Client: The target is the bacterial regulatory protein RecX: MQVVNINYSKSKEVFEVVFEDETRLLLNYNIFEKYKVSVDMDFSEAEILEMKYFSDIERAKSRAINYISGKLKTKYEVRLKLKENGFAEDIIDEVLDILEKEEYLNDRVYCEIFIEDKKN

The starting nanobody, numbered sequentially along its chain, is: QVQLVESGGGSVQAGGSLRLSCAASGQTDSILFMGWFRQAPGKEREGVAALMTPIDRTYYADSVKGRFTVSLDNAKNTVYLQMNSLKPEDTALYYCAAAESATKPYLGPEQYDYWGQGTQVTVSA

Co-folded model of the target and the binder:
Amino acid sequence: MQVVNINYSKSKEVFEVVFEDETRLLLNYNIFEKYKVSVDMDFSEAEILEMKYFSDIERAKSRAINYISGKLKTKYEVRLKLKENGFAEDIIDEVLDILEKEEYLNDRVYCEIFIEDKKN
Amino acid sequence: QVQLVESGGGSVQAGGSLRLSCAASGQTDSILFMGWFRQAPGKEREGVAALMTPIDRTYYADSVKGRFTVSLDNAKNTVYLQMNSLKPEDTALYYCAAAESATKPYLGPEQYDYWGQGTQVTVSA
């Protein structure tokens, strides 16, 4: 499937890649550069799905980190937020695993902080 | 809409250098490309250099490659053209241009939606 046009939003930090069948793919900067996306390039259906998957992961992770940075959250709260933003369940599951491994989320620490706040 | 204002033109002897600036203002959120074009008397407008604003992809005409460098200051929405080793054949009216979408060719004037009024560059022998 051939790329016929590329649009950009600075405020949303996304490229909109338009294919010859008029389908559209939103990519973040990193995935756009990794795949060297340019007009007249031809991508297979498998490559398009791969780009979407990795871009969705990075975009969902960024959204979640911004949400957590405002206030400590549980995994359940972050899941609900990402669902509201329209991310698929497999993307959300992967992002929650990443965030827990990177120590952005810890439900045990959340419970400890919540209990301490209530004592006072 | 987008407004483009060039500056930095002038007269210089062959072998000299000039730096052109182009400040973009208005609704710049969707600008994907900025570039420089030139038109000498009696000739058609030709692409000189361009860049994709969100990322570091640059494009140069063969006649200026190695001598000219295009760059962007994102904070100021300002594109620059550093012109070194200038030759009399570089004498032209230089235009800044911007585009909201990408189609090929990236140095083609039909790619670009917005244009400045131009700044004169004169290179004497």

Consultant: All structures and binding effects here are predictions from computer-generated interfaces, not measurements.

Client: How would I31T, R57T and S101Y change the nanobody's engagement with RecX?

Consultant: They are predicted to weaken it greatly, leaving no reliable pose. In the starting design, our template, I31 in CDR1 and S101 in CDR3 only graze RecX. R57 in CDR2 lies against RecX's F32, forms a salt bridge with its E33 and hydrogen-bonds to its V37 backbone. Threonine lacks that reach and charge, making R57T the likeliest cause, though it isn't isolated.

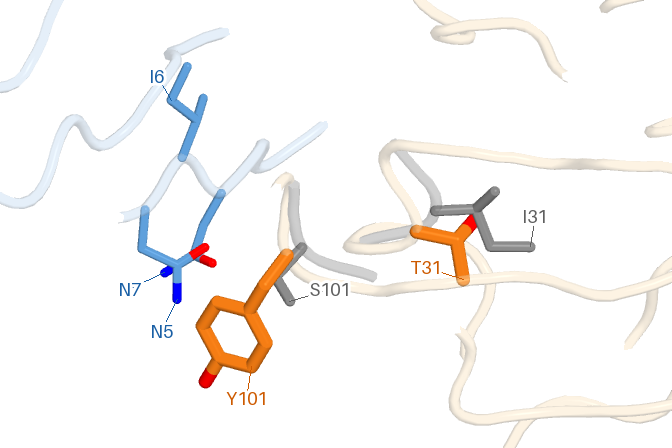
S101Y and I31T near RecX's N5, I6 and N7, with old side chains gray, new ones orange and target residues blue. The close-ups each come from a single predicted structure, whose polar contacts are dashed; a bond that most other predictions lack is treated as absent in the text.

Client: Does the mutant with L32Y, K104M and Y106Q lose affinity?

Consultant: Yes, a large loss is predicted, and the pose becomes uncertain. The template's L32 in CDR1 nestles against RecX's I6, Y8 and F15, a hydrophobic patch where a larger, more polar tyrosine may fit poorly. In CDR3, K104 makes little contact, while Y106 hydrogen-bonds to RecX's S38.

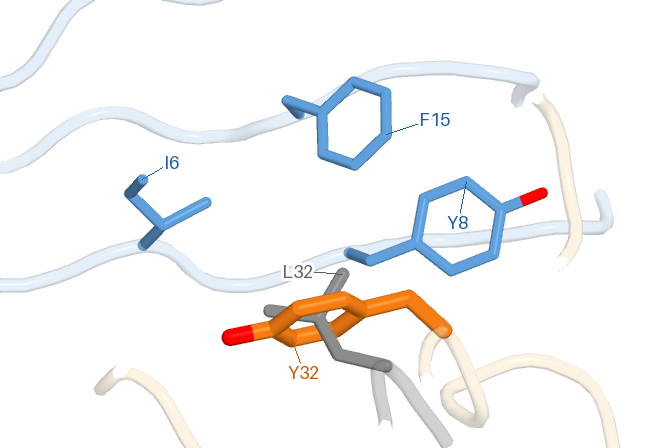
L32Y beside RecX's I6, Y8 and F15.

Client: Is the mutant with S30N and G108S predicted to be the better binder?

Consultant: Yes, predicted better, and it becomes the template. In CDR1, S30 brushed RecX's Y8, and N30 also brushes its S9 and K10. Position 108 in CDR3 has no stable contact either way. The binder's R57 picks up RecX's K36, but the binder's D29 loses hydrogen bonds along RecX's S9 to S11, so the contacts don't readily explain the gain.

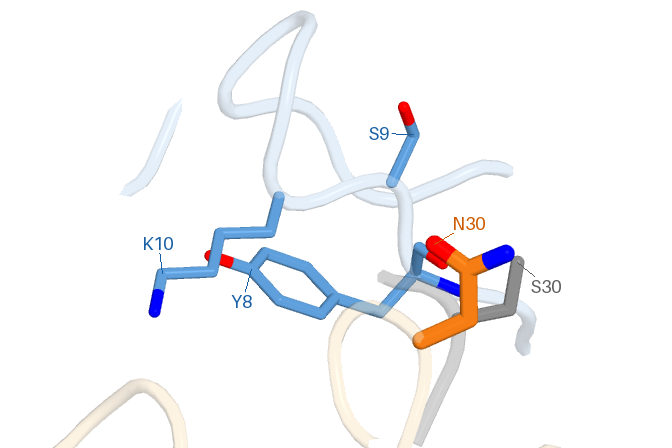
S30N beside RecX's Y8, S9 and K10.

Client: Do M52F, I55F and A102Y enhance affinity over the template?

Consultant: No, predicted affinity is greatly diminished, with no dependable pose. In CDR2, M52 rests on RecX's F32, and I55 on its F15, F32 and E33. In CDR3, A102 sits against RecX's I6, their backbones hydrogen-bonded. Adding these rings all together may crowd the interface, but that doesn't rule out any one alone.

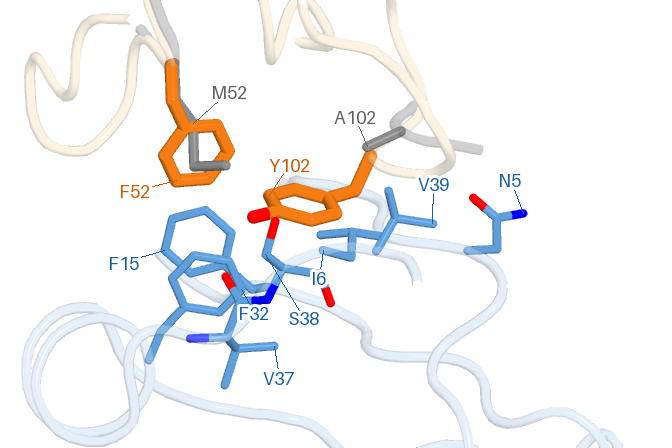
A102Y and M52F laid onto the template's pose, with RecX's I6, F15, F32 and V39 among the residues drawn.

Client: What would N30Y, P54D and R57S do to engagement?

Consultant: It is expected to weaken sharply, and the models settle on no pose. N30 makes only light contact, but P54 in CDR2 lies against RecX's Y8 and F15, where aspartate would put a charge beside aromatic rings. Serine at 57 also cannot keep the salt bridge to RecX's E33. Either could be costly.

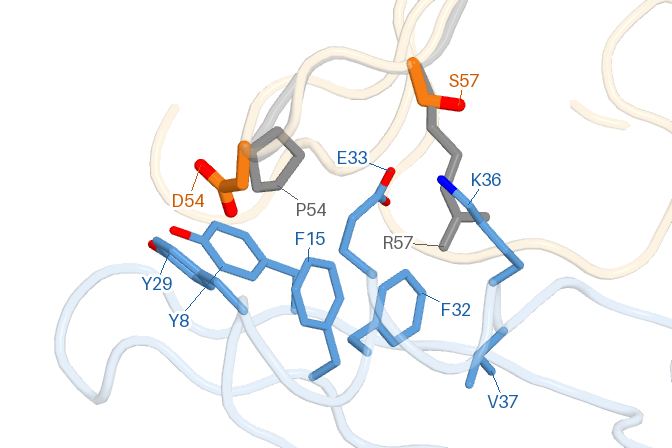
R57S and P54D laid onto the template's pose, near RecX's Y8, F15, F32, E33 and V37.

Client: Does the mutant with L32Y, R57F and S101N lose affinity?

Consultant: Yes, it is predicted to lose affinity. The binder's Y32 keeps RecX's Y8 but gives up I6 and F15. F57 touches only RecX's K36, without arginine's salt bridge or backbone hydrogen bond. N101 gains a hydrogen bond to RecX's N7, apparently too little to compensate.

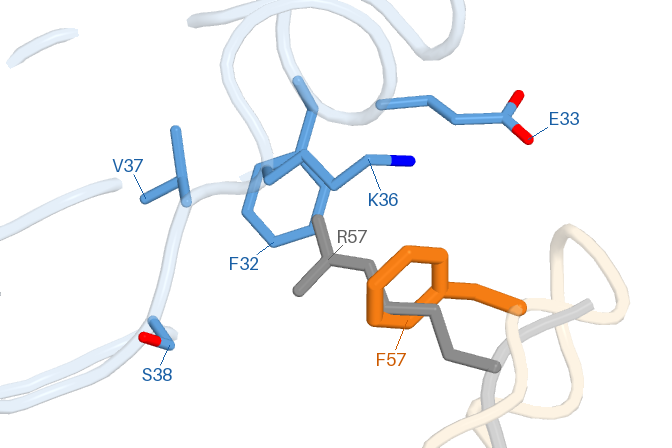
R57F beside RecX's F32, E33, K36, V37 and S38.

Client: Is the mutant with I31L, R57M and Y106V predicted to bind better?

Consultant: No, predicted far worse. L31 skims RecX's Y8, as isoleucine did. V106 loses tyrosine's hydrogen bonds to RecX's S38 and V39 backbone. M57 is long but uncharged, and only grazes RecX's E33, suggesting that length cannot stand in for arginine's charge and hydrogen-bond donors.

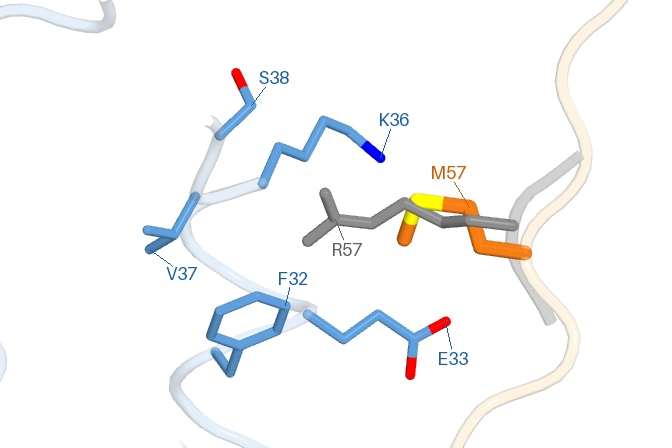
R57M beside RecX's F32, E33, K36, V37 and S38.

Client: Do I55F, E100L and Y106T enhance affinity over the template?

Consultant: Yes, predicted affinity is enhanced, and all three carry forward. F55 keeps isoleucine's partners and also reaches RecX's helical Y29. L100 in CDR3 skims RecX's I6 to Y8 as glutamate did, but without a charge. The binder's D29 regains its hydrogen bonds along RecX's S9 to S11. The credit can't be divided, but T106 has no lasting contact, so the tyrosine's bonds appear dispensable.

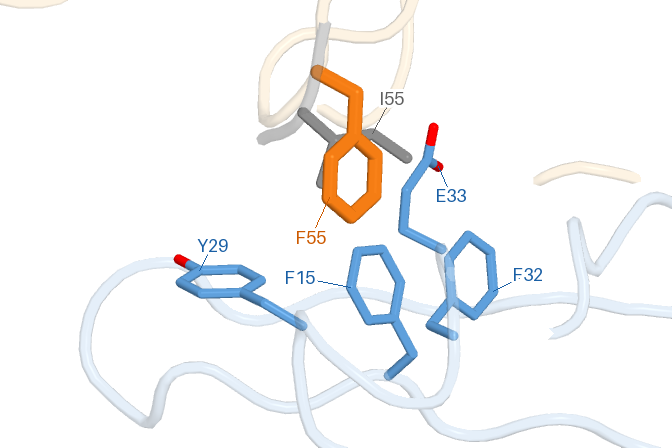
I55F beside RecX's F15, Y29, F32 and E33.

Client: How would D29Y, N30F and A102S affect engagement?

Consultant: They are predicted to weaken it severely, with no trustworthy pose. The template's D29 in CDR1 hydrogen-bonds to RecX's S9 and S11 and pairs backbones with its K10, while N30 now bonds to RecX's Y8 backbone. Bulky rings probably suit this polar stretch poorly. Serine at 102 also adds polarity beside RecX's I6.

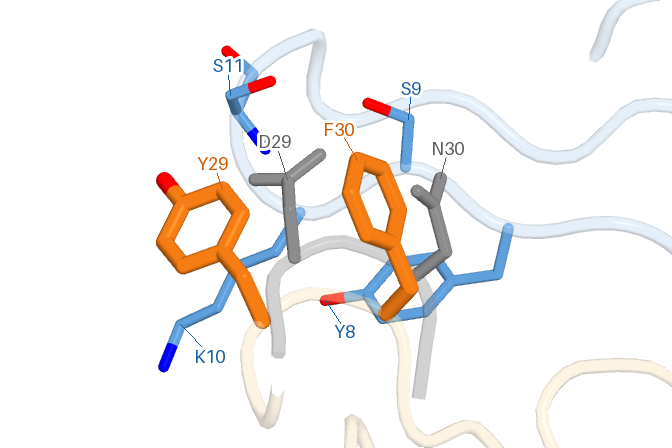
D29Y and N30F beside RecX's Y8, S9, K10 and S11.

Client: Does the mutant with D29W, P54M and T103K lose affinity?

Consultant: Yes, the predicted loss is large, and its placement is unresolved. Tryptophan cannot accept hydrogen bonds as the binder's D29 does. Methionine replaces the rigid proline lying against RecX's Y8, F15 and Y29, which may loosen CDR2. Lysine adds length and charge where T103 in CDR3 meets RecX's N5.

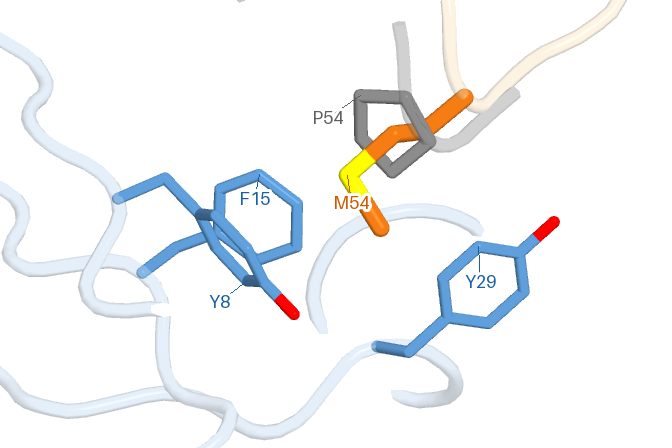
P54M beside RecX's Y8, F15 and Y29.

Client: Is the mutant with T53V, F55L and A102Q predicted to be the better binder?

Consultant: No, predicted worse. V53 in CDR2 loses a faint contact with RecX's Y8, while L55 keeps phenylalanine's partners. Q102 retains the backbone bond to RecX's I6, but its side chain lies against V39 instead. The binder's D29 trades hydrogen bonds along RecX's S9 to S11 for a salt bridge with K10. These shifts may contribute, but none clearly explains the result.

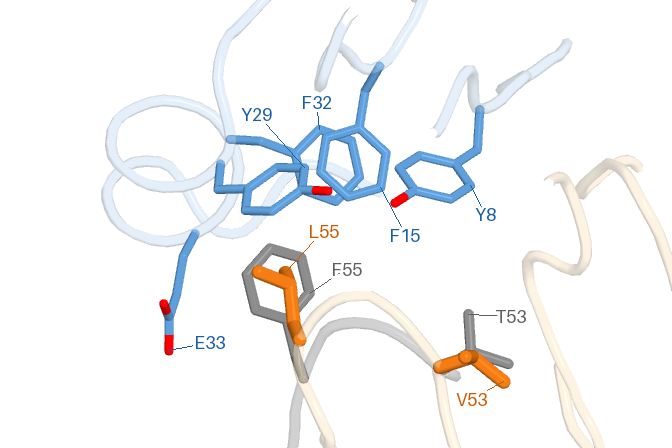
F55L and T53V near RecX's Y8, F15, Y29, F32 and E33.

Client: Do D29L and L32H enhance affinity over the template?

Consultant: No, it is predicted to fall steeply, and no convincing pose emerges. Leucine at 29 has no side-chain hydrogen bonds to offer RecX's S9 and S11, while histidine at 32 brings polarity to RecX's I6, Y8 and F15. Both CDR1 positions seem mismatched to the surfaces they face.

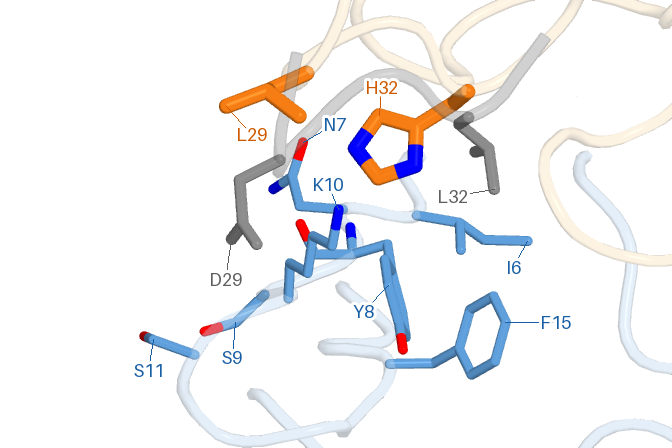
D29L and L32H beside RecX's I6 through S11 and F15.

Client: How would D29S, L32F and T103I change engagement?

Consultant: They are predicted to weaken it greatly. The binder's new F32 keeps leucine's partners and adds RecX's own F32, and I103 still meets RecX's N5. But S29 only brushes RecX's Y8 and K10, with aspartate's hydrogen bonds gone. Extra hydrophobic contact apparently doesn't make up for that, and the larger ring may carry its own cost.

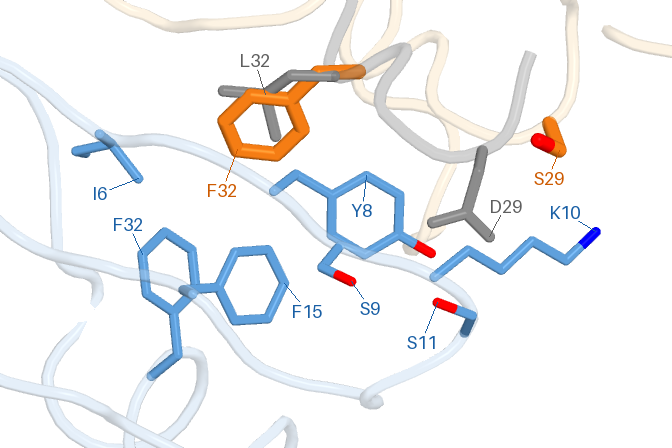
L32F and D29S near RecX's I6, Y8 through S11, F15 and F32.

Client: Does the mutant with D29P, P54H and F55Y lose affinity?

Consultant: Yes, a heavy loss is expected, with the pose in doubt. Proline at 29 has neither aspartate's carboxylate nor a backbone NH to offer RecX's loop. Histidine at 54 and tyrosine at 55 bring polar groups toward the aromatic surface around RecX's F15 and Y29. Any of these could contribute.

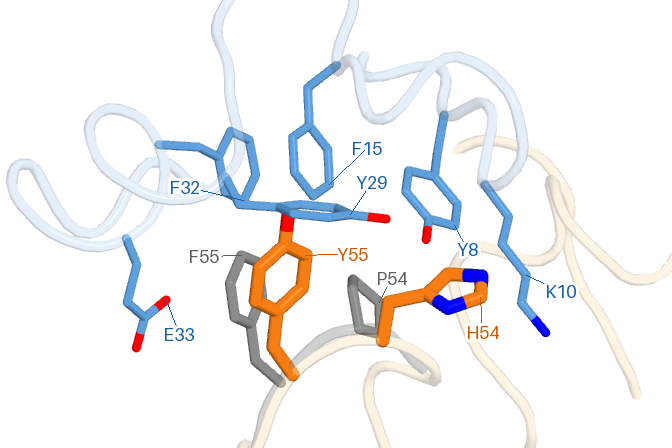
F55Y and P54H laid onto the template's pose, near RecX's Y8, K10, F15, Y29, F32 and E33.

Client: Is the mutant with R57V and T103I predicted to bind better?

Consultant: No, predicted far worse, without a credible pose. The template's R57 reaches RecX's E33, K36, V37 and S38, and a short, nonpolar valine can make none of its polar bonds. That seems the likelier cause, since isoleucine at 103 kept its contact with RecX's N5 earlier, although that mutant also fared badly.

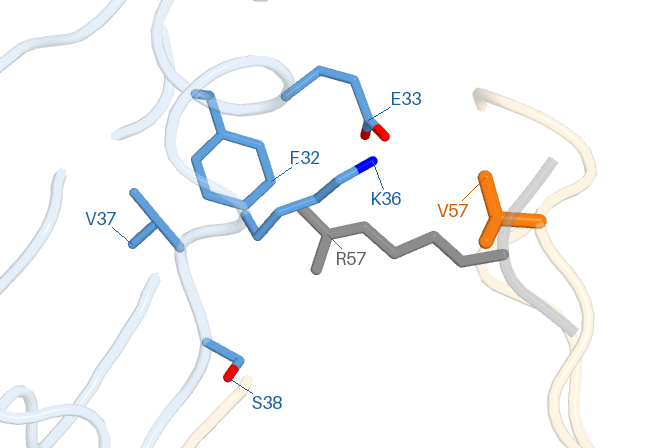
R57V beside RecX's F32, E33, K36, V37 and S38.

Client: Do F55V, S101N and A102F enhance affinity over the template?

Consultant: Yes, enhanced in the prediction, and this becomes the template. F102 keeps the backbone bond and contact with RecX's I6 and extends to its S38 and V39, plausibly covering surface that alanine left open. V55 holds RecX's F15 and E33 but releases its Y29 and F32, while the binder's R57 returns to RecX's F32. N101 only skims RecX's N5 to N7. F102 is an appealing explanation, but it isn't isolated.

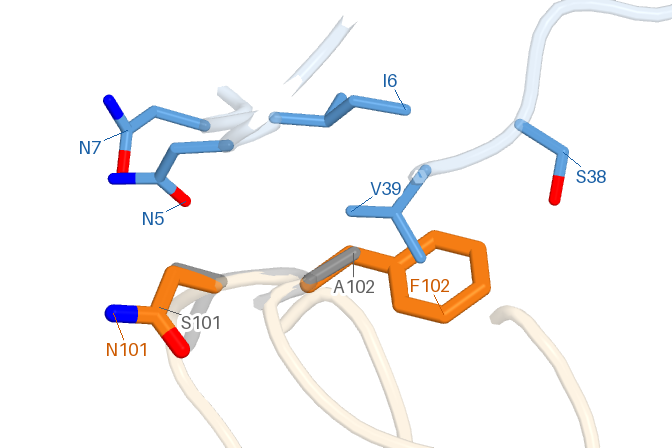
A102F and S101N beside RecX's N5, I6, N7, S38 and V39.

Client: What would D29S, N30G and A99S do to engagement?

Consultant: They are predicted to weaken it. S29 still touches RecX's K10 but loses aspartate's hydrogen bonds, and G30 loses the bond to RecX's Y8 backbone. The binder's L32 also slips off that tyrosine. Position 99 in CDR3 has no stable contact either way, so a looser CDR1 is the likely cause.

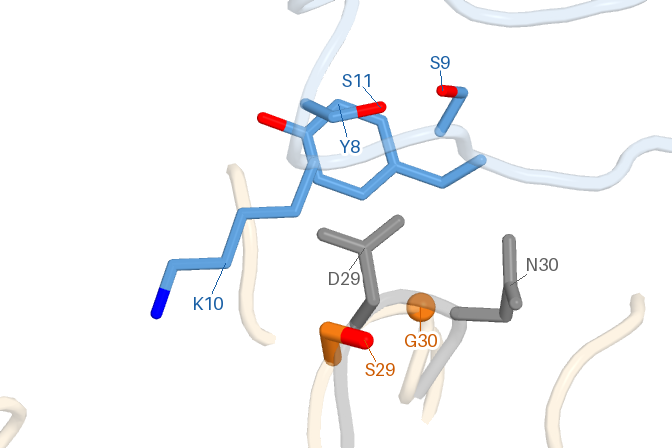
D29S and N30G beside RecX's Y8, S9, K10 and S11.

Client: Which design comes out best overall?

Consultant: The current template, carrying S30N, I55V, E100L, S101N, A102F, Y106T and G108S. It is predicted to bind far better than the start, and its modelled interface is confident. Its sequence is: QVQLVESGGGSVQAGGSLRLSCAASGQTDNILFMGWFRQAPGKEREGVAALMTPVDRTYYADSVKGRFTVSLDNAKNTVYLQMNSLKPEDTALYYCAAALNFTKPTLSPEQYDYWGQGTQVTVSA

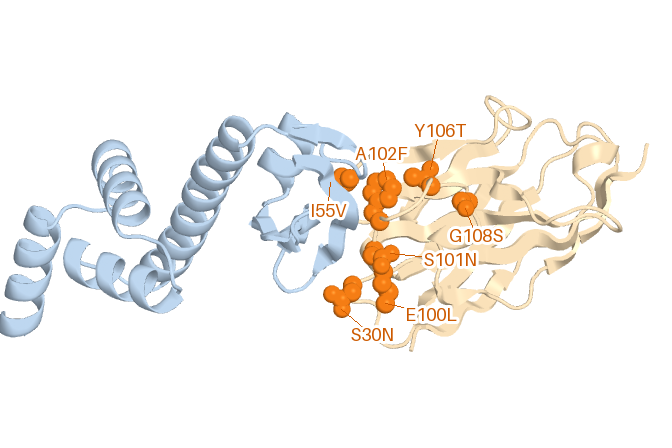
The final complex, with RecX pale blue, the nanobody pale orange and side chains that differ from the start as orange spheres.

Client: So what does RecX want from a binder?

Consultant: The predictions favor polar anchors around a hydrophobic center. On one side, the binder's D29 bonds to RecX's S9 to S11, and its N30 to RecX's Y8 backbone. On the other, the binder's R57 supplies the reach and positive charge for RecX's E33 and V37 backbone.

Between them, the binder's L32 and P54 cover the patch around RecX's Y8 and F15, and its M52 meets RecX's F32. Position 55 suits a nonpolar side chain, with both phenylalanine and valine appearing in improved mutants. In CDR3, the favored arrangement is F102, pairing backbones with RecX's I6 while its ring reaches V39, beside T103 against RecX's N5. The binder's Y106 can be spared.

The predictions argue against replacing the binder's D29, L32, P54 or R57, since every mutant that did so fared worse, and against adding polar groups or several rings at once to the center. Because mutations always came in groups, the case for each single residue remains an inference.